Antibody Fv variants against a DUF4258 domain-containing protein

The target is a DUF4258 domain-containing protein from unclassified Candidatus Saccharibacteria.

Target sequence: MKIVFSDHAAAQLKNRPRIKREMVLAAINAPDAATASYRNRTLYRKQFDGETLEVVTTTEDDKIIVVTEYFLEQT

Starting Fv, numbered sequentially along VH and along VL: VH: EVQLVQSGAEVKKPGESLRISCKGSGYTSTLYILEWVRQMPGKGLEWMGDIDNDNGEINYSPSFQGHVTISADKSISTAYLQWSSLKASDTAMYYCARFPIPSSTNKYYWGQGTLVTVSS VL: DIVMTQTPLSLPVTPGEPASISCKSSQSLLNKNVNVSGLTWYLQKPGQSPQLLIYWASNRYSGVPDRFSGSGSGTDFTLKISRVEAEDVGVYYCQNQLSDPGTFGQGTKLEIK

Structure prediction before any mutation:
Amino acid sequence: MKIVFSDHAAAQLKNRPRIKREMVLAAINAPDAATASYRNRTLYRKQFDGETLEVVTTTEDDKIIVVTEYFLEQT
Amino acid sequence: EVQLVQSGAEVKKPGESLRISCKGSGYTSTLYILEWVRQMPGKGLEWMGDIDNDNGEINYSPSFQGHVTISADKSISTAYLQWSSLKASDTAMYYCARFPIPSSTNKYYWGQGTLVTVSS
Amino acid sequence: DIVMTQTPLSLPVTPGEPASISCKSSQSLLNKNVNVSGLTWYLQKPGQSPQLLIYWASNRYSGVPDRFSGSGSGTDFTLKISRVEAEDVGVYYCQNQLSDPGTFGQGTKLEIK
Repeated sequence: MKIVFSDHAAAQLKNRPRIKREMVLAAINAPDAATASYRNRTLYRKQFDGETLEVVTTTEDDKIIVVTEYFLEQT
Repeated sequence: EVQLVQSGAEVKKPGESLRISCKGSGYTSTLYILEWVRQMPGKGLEWMGDIDNDNGEINYSPSFQGHVTISADKSISTAYLQWSSLKASDTAMYYCARFPIPSSTNKYYWGQGTLVTVSS
Repeated sequence: DIVMTQTPLSLPVTPGEPASISCKSSQSLLNKNVNVSGLTWYLQKPGQSPQLLIYWASNRYSGVPDRFSGSGSGTDFTLKISRVEAEDVGVYYCQNQLSDPGTFGQGTKLEIK
């Protein structure tokens, strides 16, 4: 399954320098957890140095499209 | 507390324009989907469309495509529903609802509704 | 387009009796990546906004009594009330929340006999 970044997700990487492309790919390929969301989305979570990265994806035409990515807020 | 507060009731005539609003308040994440729902008098709920507040993407029900406009102003946490030319059949209660993109939470919110009456 | 079909449309119930409402979608609501279904149940009491009861087919929303339960997957879903109380009166809706369009069912009006 090919992984493609949406224009929004690519722009967010520039605005969020703590998030690297390889971290996003790792979260999708080897997640710690996955959940469903609205608009045919799947959310993949992976920990990096005690923080949780969440990657919002959708699947189209046998591709995984990265919609956005962010670290979860600590409670 | 998180709240969705909608603009007040409207009485309009056919052919007039209208924009109603849905404003979020409280400690609300900007990562959410906001949808608009119509309820005609004595009828059920109808999904009109939604907007992803994060990336700005909008989807419409085919029944409302071209008849209404959904938009948002992120700087004031407000979404809008707009008609360029109202019809009498637009008489209804209109709800907004907010659903967080991190969907594992139970933070689903509905506005109080805006009654729109379109009559001559 | 997704069609959501609820049965029955009218449901008179004696207090203390169970109630069951069916919702069927014209397309699968299953997220195959995580094997959960995007089906939401609401109650709209007279004069009020809809209130969430069940999300992701079977998860009870915070504050919802445990007499409410949701089940089903894919295209066939059921809301059950184990013992109906007077405060349960209103119209129950299912909604597709897997995808757009987020179509609602027609509603089931629950009334006390």

All structures and binding changes here are computed predictions, not laboratory measurements.

Mutant 1. The edits are VH p.Asn59Thr/VL p.Ser99Tyr. Both original residues graze target Arg39, and the serine also grazes Asn40. The prediction is that this variant binds worse than its parent, the starting Fv, which stays. VL Tyr99 packs against target Asn40, while VH Thr59 remains marginal. The added packing does not explain the decline.

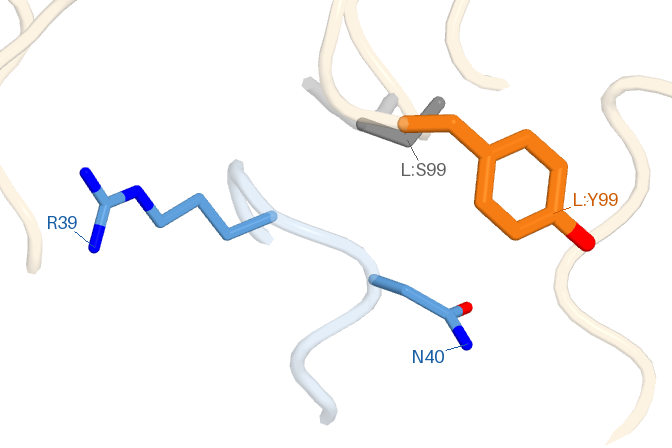
VL p.Ser99Tyr beside target Arg39 and Asn40, with the old side chain gray, the new one orange and target residues blue. Each close-up shows one of several predicted models, with close polar atoms joined by dashes; some don't hold up in repeat predictions, and the text doesn't count them.

Mutant 2. In VH p.Phe99Leu/p.Tyr108Ile/VL p.Asp100Asn, both outgoing aromatics pack on target Tyr38, the tyrosine also hydrogen-bonding to it, and the aspartate salt-bridges target Arg39. This variant should bind more tightly, and it becomes the parent. VH Leu99 and Ile108 still pack on Tyr38. VL Asn100 hydrogen-bonds to Arg39, which gains a salt bridge from VH Glu35. Smaller hydrophobic side chains may seat Tyr38 better, though no edit is tested alone.

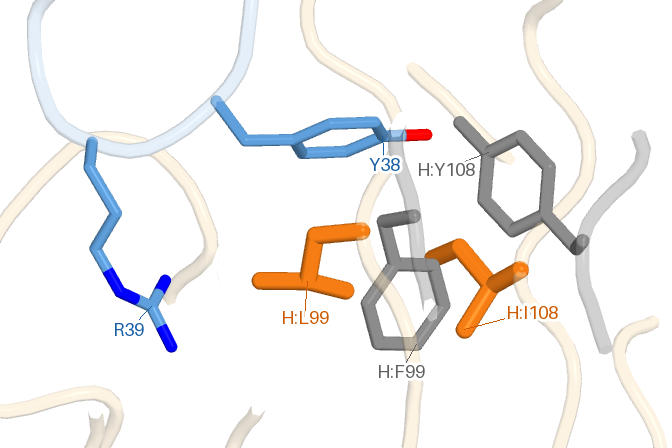
VH p.Phe99Leu/p.Tyr108Ile with target Tyr38 and Arg39.

Mutant 3. VH p.Ile108Glu/VL p.Gln97Asn replaces two residues lying against target Tyr38; the glutamine also hydrogen-bonds to target Arg39. With these installed, the Fv is predicted to be an inferior binder, and the parent is kept. VH Glu108 only brushes Tyr38, and the shorter VL Asn97 keeps its packing but loses the Arg39 bonds. A carboxylate is probably a poor substitute for hydrophobic contact with the ring.

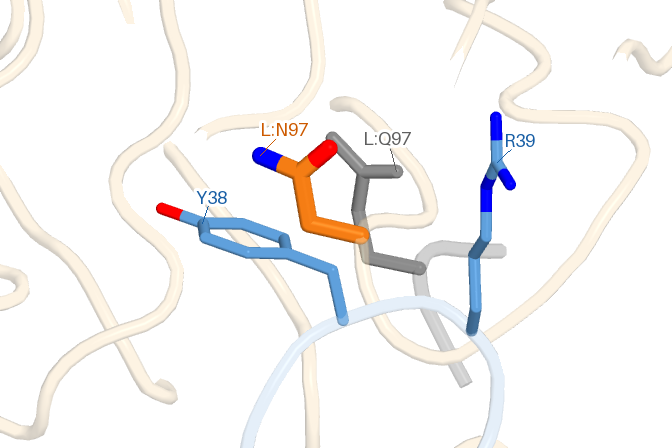
VL p.Gln97Asn with target Tyr38 and Arg39.

Mutant 4. Before VH p.Ile33Leu/VL p.Asn33Lys, the isoleucine packs on target Arg39 and the asparagine hydrogen-bonds to target Thr42 and Thr59. The sequence containing both edits binds more tightly in the model and becomes the parent. VH Leu33 now reaches Tyr38 as well as Arg39, whereas VL Lys33 makes only glancing contacts. The leucine's wider packing may outweigh the lost hydrogen bonds.

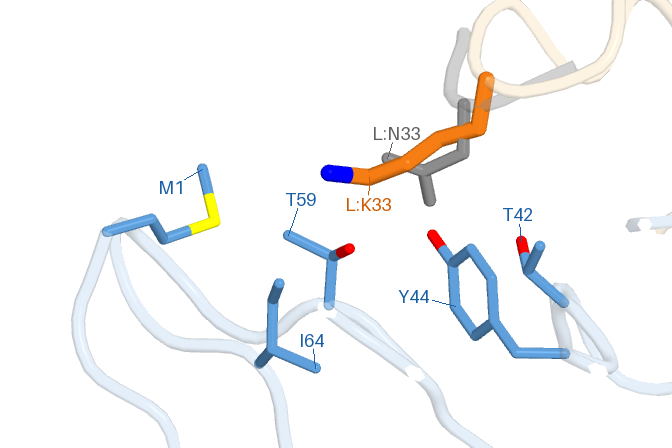
VL p.Asn33Lys among target Met1, Thr42, Tyr44, Thr59 and Ile64.

Mutant 5. The edits are VH p.Thr105Asp/VL p.Gly38Leu/p.Gln97Asn. Of the old residues, only the glutamine has a steady contact, with target Tyr38. Predicted binding is worse, so the parent stands. VL Leu38 packs on target Ala36, VL Asn97 adds a backbone bond to Arg39, and VH Asp105 stays clear. However, VH Leu33 loses Tyr38 and VL Trp56 loses target Ser37, suggesting that the new bulk displaces useful neighbors.

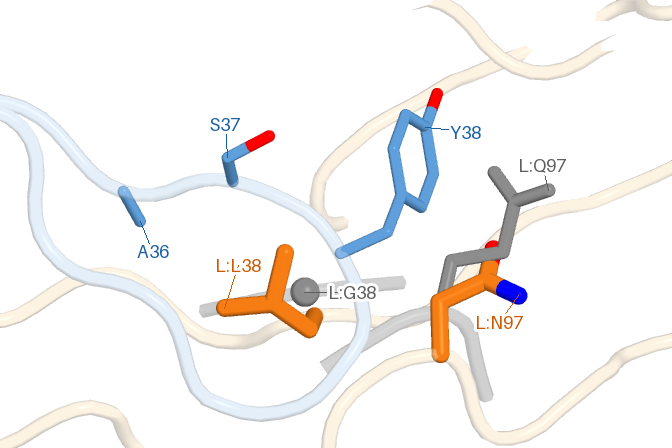
VL p.Gln97Asn/p.Gly38Leu near target Ala36, Ser37 and Tyr38.

Mutant 6. In VH p.Asp52Trp/p.Leu99Met/p.Ile108His, the aspartate is the salt-bridge partner of target Arg41, the leucine packs on target Tyr38, and the isoleucine skims it. This variant should bind less tightly and is set aside. VH Trp52 packs on Tyr38 and Arg41, Met99 keeps Tyr38, and His108 has no steady contact. VH Asp54 takes over the salt bridge but loses its hold on target Thr68 and much of its His8 contact, a plausible cost.

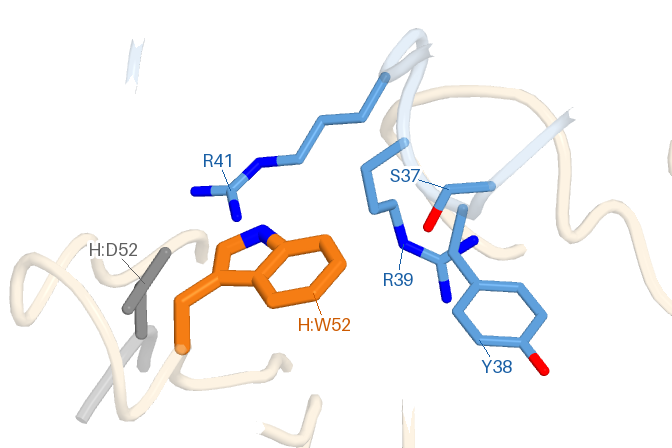
VH p.Asp52Trp with target Ser37, Tyr38, Arg39 and Arg41.

Mutant 7. VH p.Asp54Ser/p.Ile58Asp replaces an aspartate hydrogen-bonded to target His8 and Thr68, and an isoleucine at the fringe of Arg39. With these installed, the modelled binder is far inferior, and the parent remains. VH Ser54 only grazes His8, and Asp58 makes no lasting contact. Serine is probably too short to bridge the two polar partners, although the second edit may contribute.

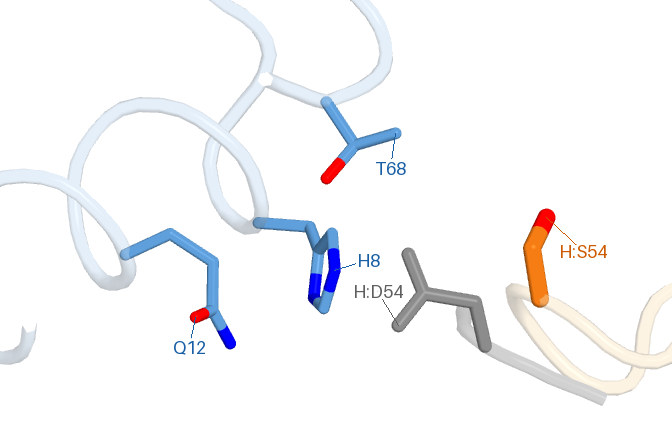
VH p.Asp54Ser near target His8, Gln12 and Thr68.

Mutant 8. The edits are VH p.Asn53Met/p.Ile101Tyr. The asparagine has no steady contact, and the isoleucine packs on target Tyr70. The sequence containing them is predicted to bind more tightly and becomes the parent. VH Tyr101 packs on target Tyr38 and Val56, and VH Ser103 gains packing on target Arg45. Met53 stays off the target, so the larger ring spanning two nonpolar surfaces is the likelier cause.

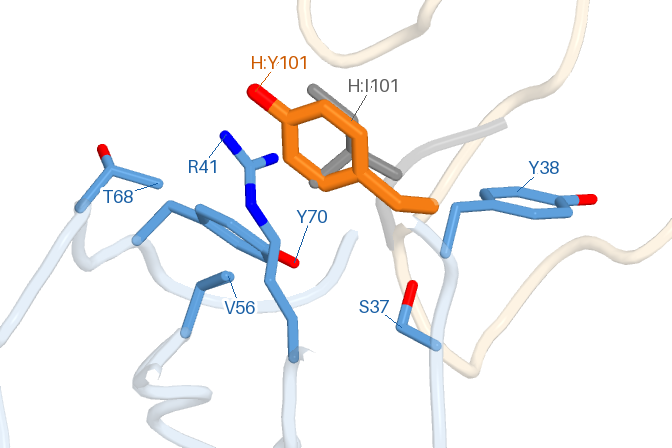
VH p.Ile101Tyr among target Ser37, Tyr38, Arg41, Val56, Thr68 and Tyr70.

Mutant 9. In VH p.Pro102Ile/p.Ser103Gly/VL p.Gln97Met, the proline rests on target Tyr70, the serine packs on Arg45 and hydrogen-bonds to Glu54, and the glutamine lies against Tyr38. The model has this variant binding far worse; the parent stays. VL Met97 keeps its contact, but VH Ile102 and Gly103 touch only lightly, and VH Tyr101 leaves Tyr38. Removing a proline and adding a glycine probably loosens CDR-H3.

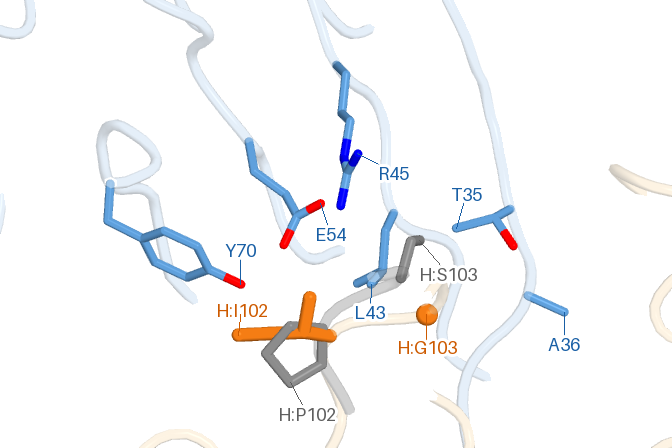
VH p.Ser103Gly/p.Pro102Ile near target Leu43, Arg45, Glu54 and Tyr70, with the old binder overlaid on the new pose.

Mutant 10. VH p.Leu31Tyr/p.Tyr101Ser changes a leucine packed on target Tyr70 and the tyrosine spanning Tyr38 and Val56. This variant should bind far less tightly and is dropped. VH Tyr31 hydrogen-bonds to target Arg41 and packs on Val56, Thr68 and Tyr70, while VH Ser101 hydrogen-bonds to Glu54 and Tyr70. These gains apparently cannot offset the missing ring and the packing lost by VH Pro102 and Ser103.

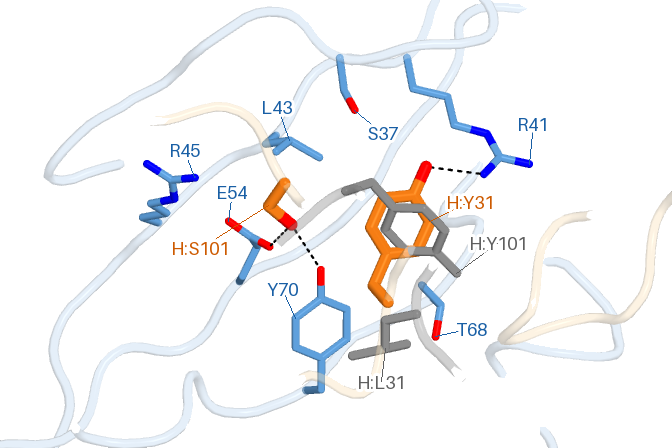
VH p.Tyr101Ser/p.Leu31Tyr near target Arg41, Glu54, Thr68 and Tyr70.

Mutant 11. Before VH p.Asp52Ser/p.Pro100Leu/VL p.Lys33Val, the aspartate salt-bridges target Arg41, the proline brushes Tyr38, and the lysine packs on Thr42. With these installed, the Fv is expected to be a far inferior binder, so the parent holds. VL Val33 packs on target Thr42 and Tyr44, but VH Ser52 loses the salt bridge and VH Leu100 has no steady contact. VH Tyr101 and Ser103 also lose contacts, suggesting that the proline supports the loop's shape.

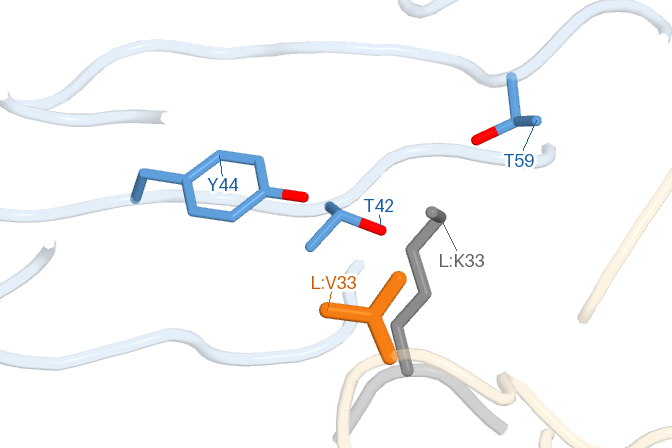
VL p.Lys33Val with target Thr42, Tyr44 and Thr59.

Mutant 12. The edits are VH p.Leu31Arg/p.Glu57Pro. The leucine packs on target Tyr70, and the glutamate has a backbone hydrogen bond with target Arg39. The resulting sequence binds far more loosely in the prediction and is not kept. VH Arg31 still packs on Tyr70, but Pro57 loses contact. Proline may distort CDR-H2, since VH Asp54 also loses its bond to target His8. VH Tyr101 and Pro102 leave their tyrosine partners too.

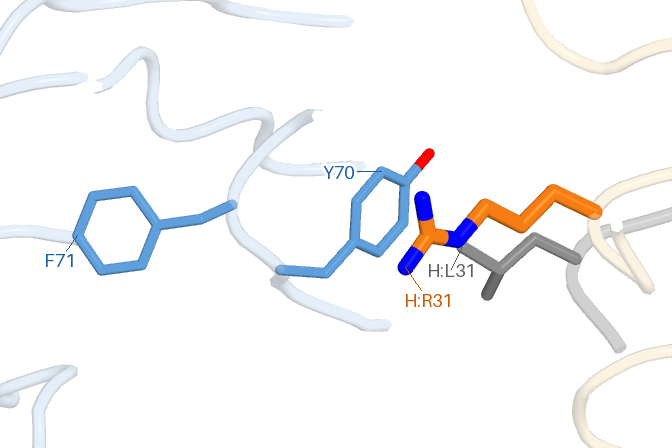
VH p.Leu31Arg beside target Tyr70 and Phe71.

Mutant 13. VH p.Leu99Gln/p.Pro102Asn replaces residues packed on target Tyr38 and Tyr70, respectively. Binding is predicted to be worse, and the parent is retained. VH Gln99 adds a hydrogen bond to Tyr38, while Asn102 moves to target Leu43. VH Tyr101 loses Tyr38 and VH Ser103 loses Arg45, again suggesting that the proline helps position its neighbors.

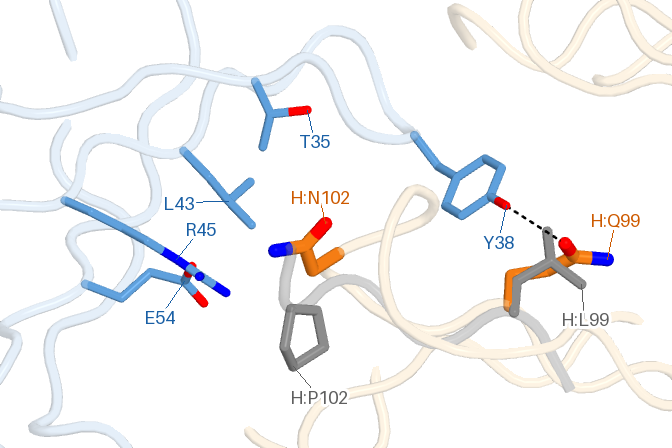
VH p.Pro102Asn/p.Leu99Gln near target Tyr38, Leu43, Arg45 and Glu54, with the old binder overlaid on the new pose.

Mutant 14. In VH p.Ile51Thr/VL p.Leu98Met, the isoleucine grazes target Arg39, and the leucine makes backbone-to-backbone bonds with Arg39 and Asn40. This variant should bind less tightly, leaving the parent in place. VL Met98 preserves those bonds, and VH Thr51 gives up only a faint contact. The contacts offer little explanation.

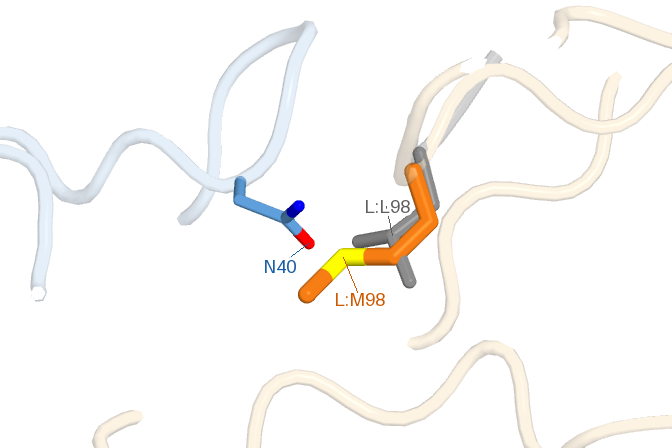
VL p.Leu98Met beside target Asn40.

Mutant 15. The edits are VH p.Tyr101Ile/p.Ser104Arg. The tyrosine packs on target Tyr38 and Val56, and the serine on Leu72. With these installed, the predicted binder is inferior, and the parent stays. VH Arg104 keeps Leu72 and bonds to the target Glu73 backbone. VH Ile101 keeps Val56 and makes a backbone bond with Ser37, but misses Tyr38. Together with mutant 8, this suggests a preference for the aromatic ring.

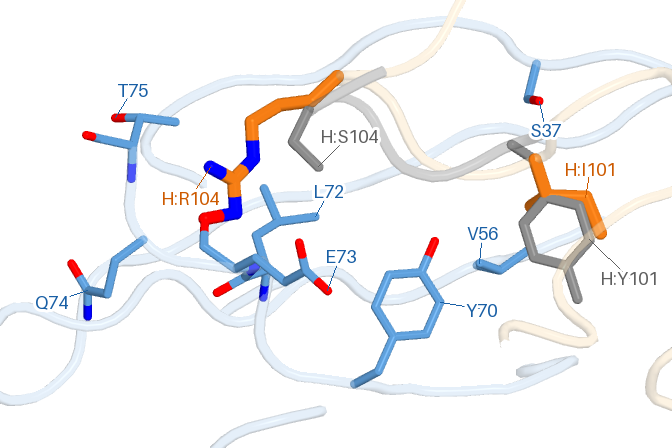
VH p.Tyr101Ile/p.Ser104Arg near target Ser37, Val56, Tyr70, Leu72 and Glu73.

Mutant 16. Before VH p.Ile51Ser/p.Ser103Arg/VL p.Leu98Ile, the isoleucine skims target Arg39, the serine engages Arg45 and Glu54, and the leucine's backbone bonds to Arg39 and Asn40. The sequence containing these edits is computed to bind far more loosely and is dropped. VH Ser51 and VL Ile98 preserve the old contacts, but VH Arg103 loses the Glu54 bonds. It may be too long for the site, and repelled by Arg45.

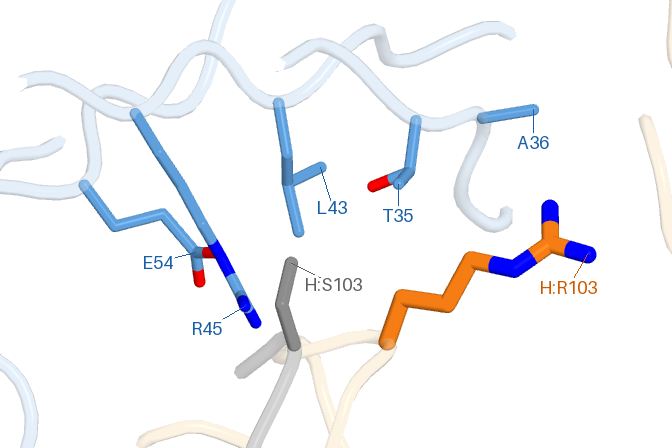
VH p.Ser103Arg near target Thr35, Ala36, Leu43, Arg45 and Glu54.

Mutant 17. VH p.Ile58Ser/p.Tyr101Asp replaces an isoleucine grazing target Arg39 and the tyrosine on Tyr38 and Val56. Predicted binding is far worse, so the parent remains. Neither new residue holds a steady contact, and VH Ser103 loses its packing on Arg45. A short, charged side chain probably cannot cover the nonpolar patch that the ring occupies.

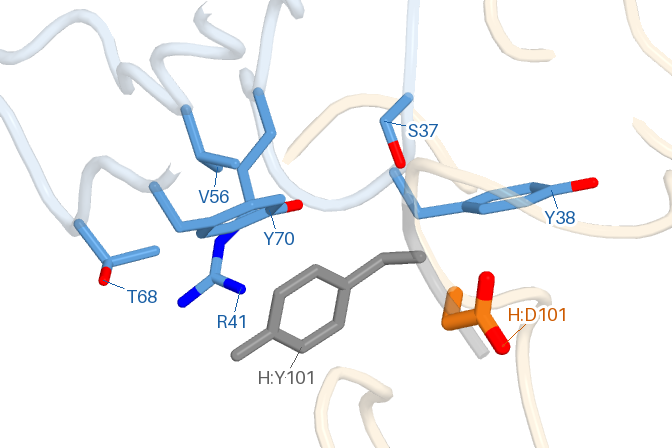
VH p.Tyr101Asp among target Ser37, Tyr38, Arg41, Val56, Thr68 and Tyr70.

The best design is mutant 8, which carries forward the edits of mutants 2 and 4. It has a confidently modelled interface and is predicted to bind far better than the starting Fv.

Final sequence: VH: EVQLVQSGAEVKKPGESLRISCKGSGYTSTLYLLEWVRQMPGKGLEWMGDIDMDNGEINYSPSFQGHVTISADKSISTAYLQWSSLKASDTAMYYCARLPYPSSTNKIYWGQGTLVTVSS VL: DIVMTQTPLSLPVTPGEPASISCKSSQSLLNKKVNVSGLTWYLQKPGQSPQLLIYWASNRYSGVPDRFSGSGSGTDFTLKISRVEAEDVGVYYCQNQLSNPGTFGQGTKLEIK

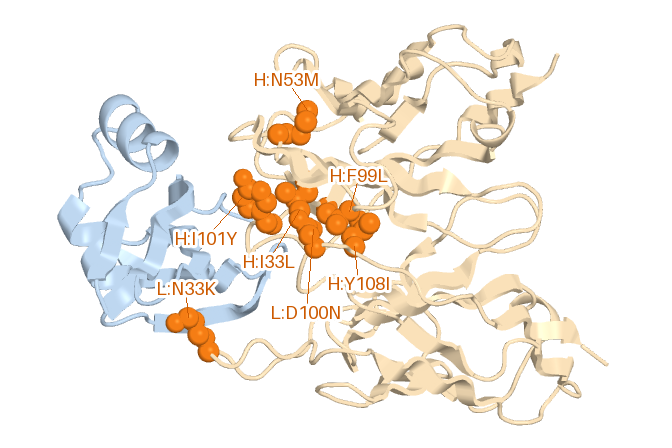
The final complex, with the target pale blue, the binder pale orange and side chains that differ from the start as orange spheres.

The predictions favor hydrophobic packing around target Tyr38, with leucines at VH 33 and 99 and a tyrosine at VH 101 that also reaches target Val56. VH Leu31 and Pro102 cover target Tyr70, and the small hydroxyl side chain of VH Ser103 fits against target Arg45 and Glu54. Acidic residues suit the neighboring polar surface: VH Asp50 pairs with target Arg39, VH Asp52 with Arg41, and VH Asp54 with His8 and Thr68. VL Asn31, Val34 and Trp56 hold the target strand around Ala36, while the VL Leu98 backbone bonds to the Arg39–Asn40 loop.

Because every mutant combines edits, preferences at single positions remain inferences. The predictions argue against small polar residues at VH 101, replacing the CDR-H3 prolines or VH Ser103, removing the aspartates at VH 52 and 54, and placing proline at VH 57. They also suggest that new contacts are worth little if they displace these anchors.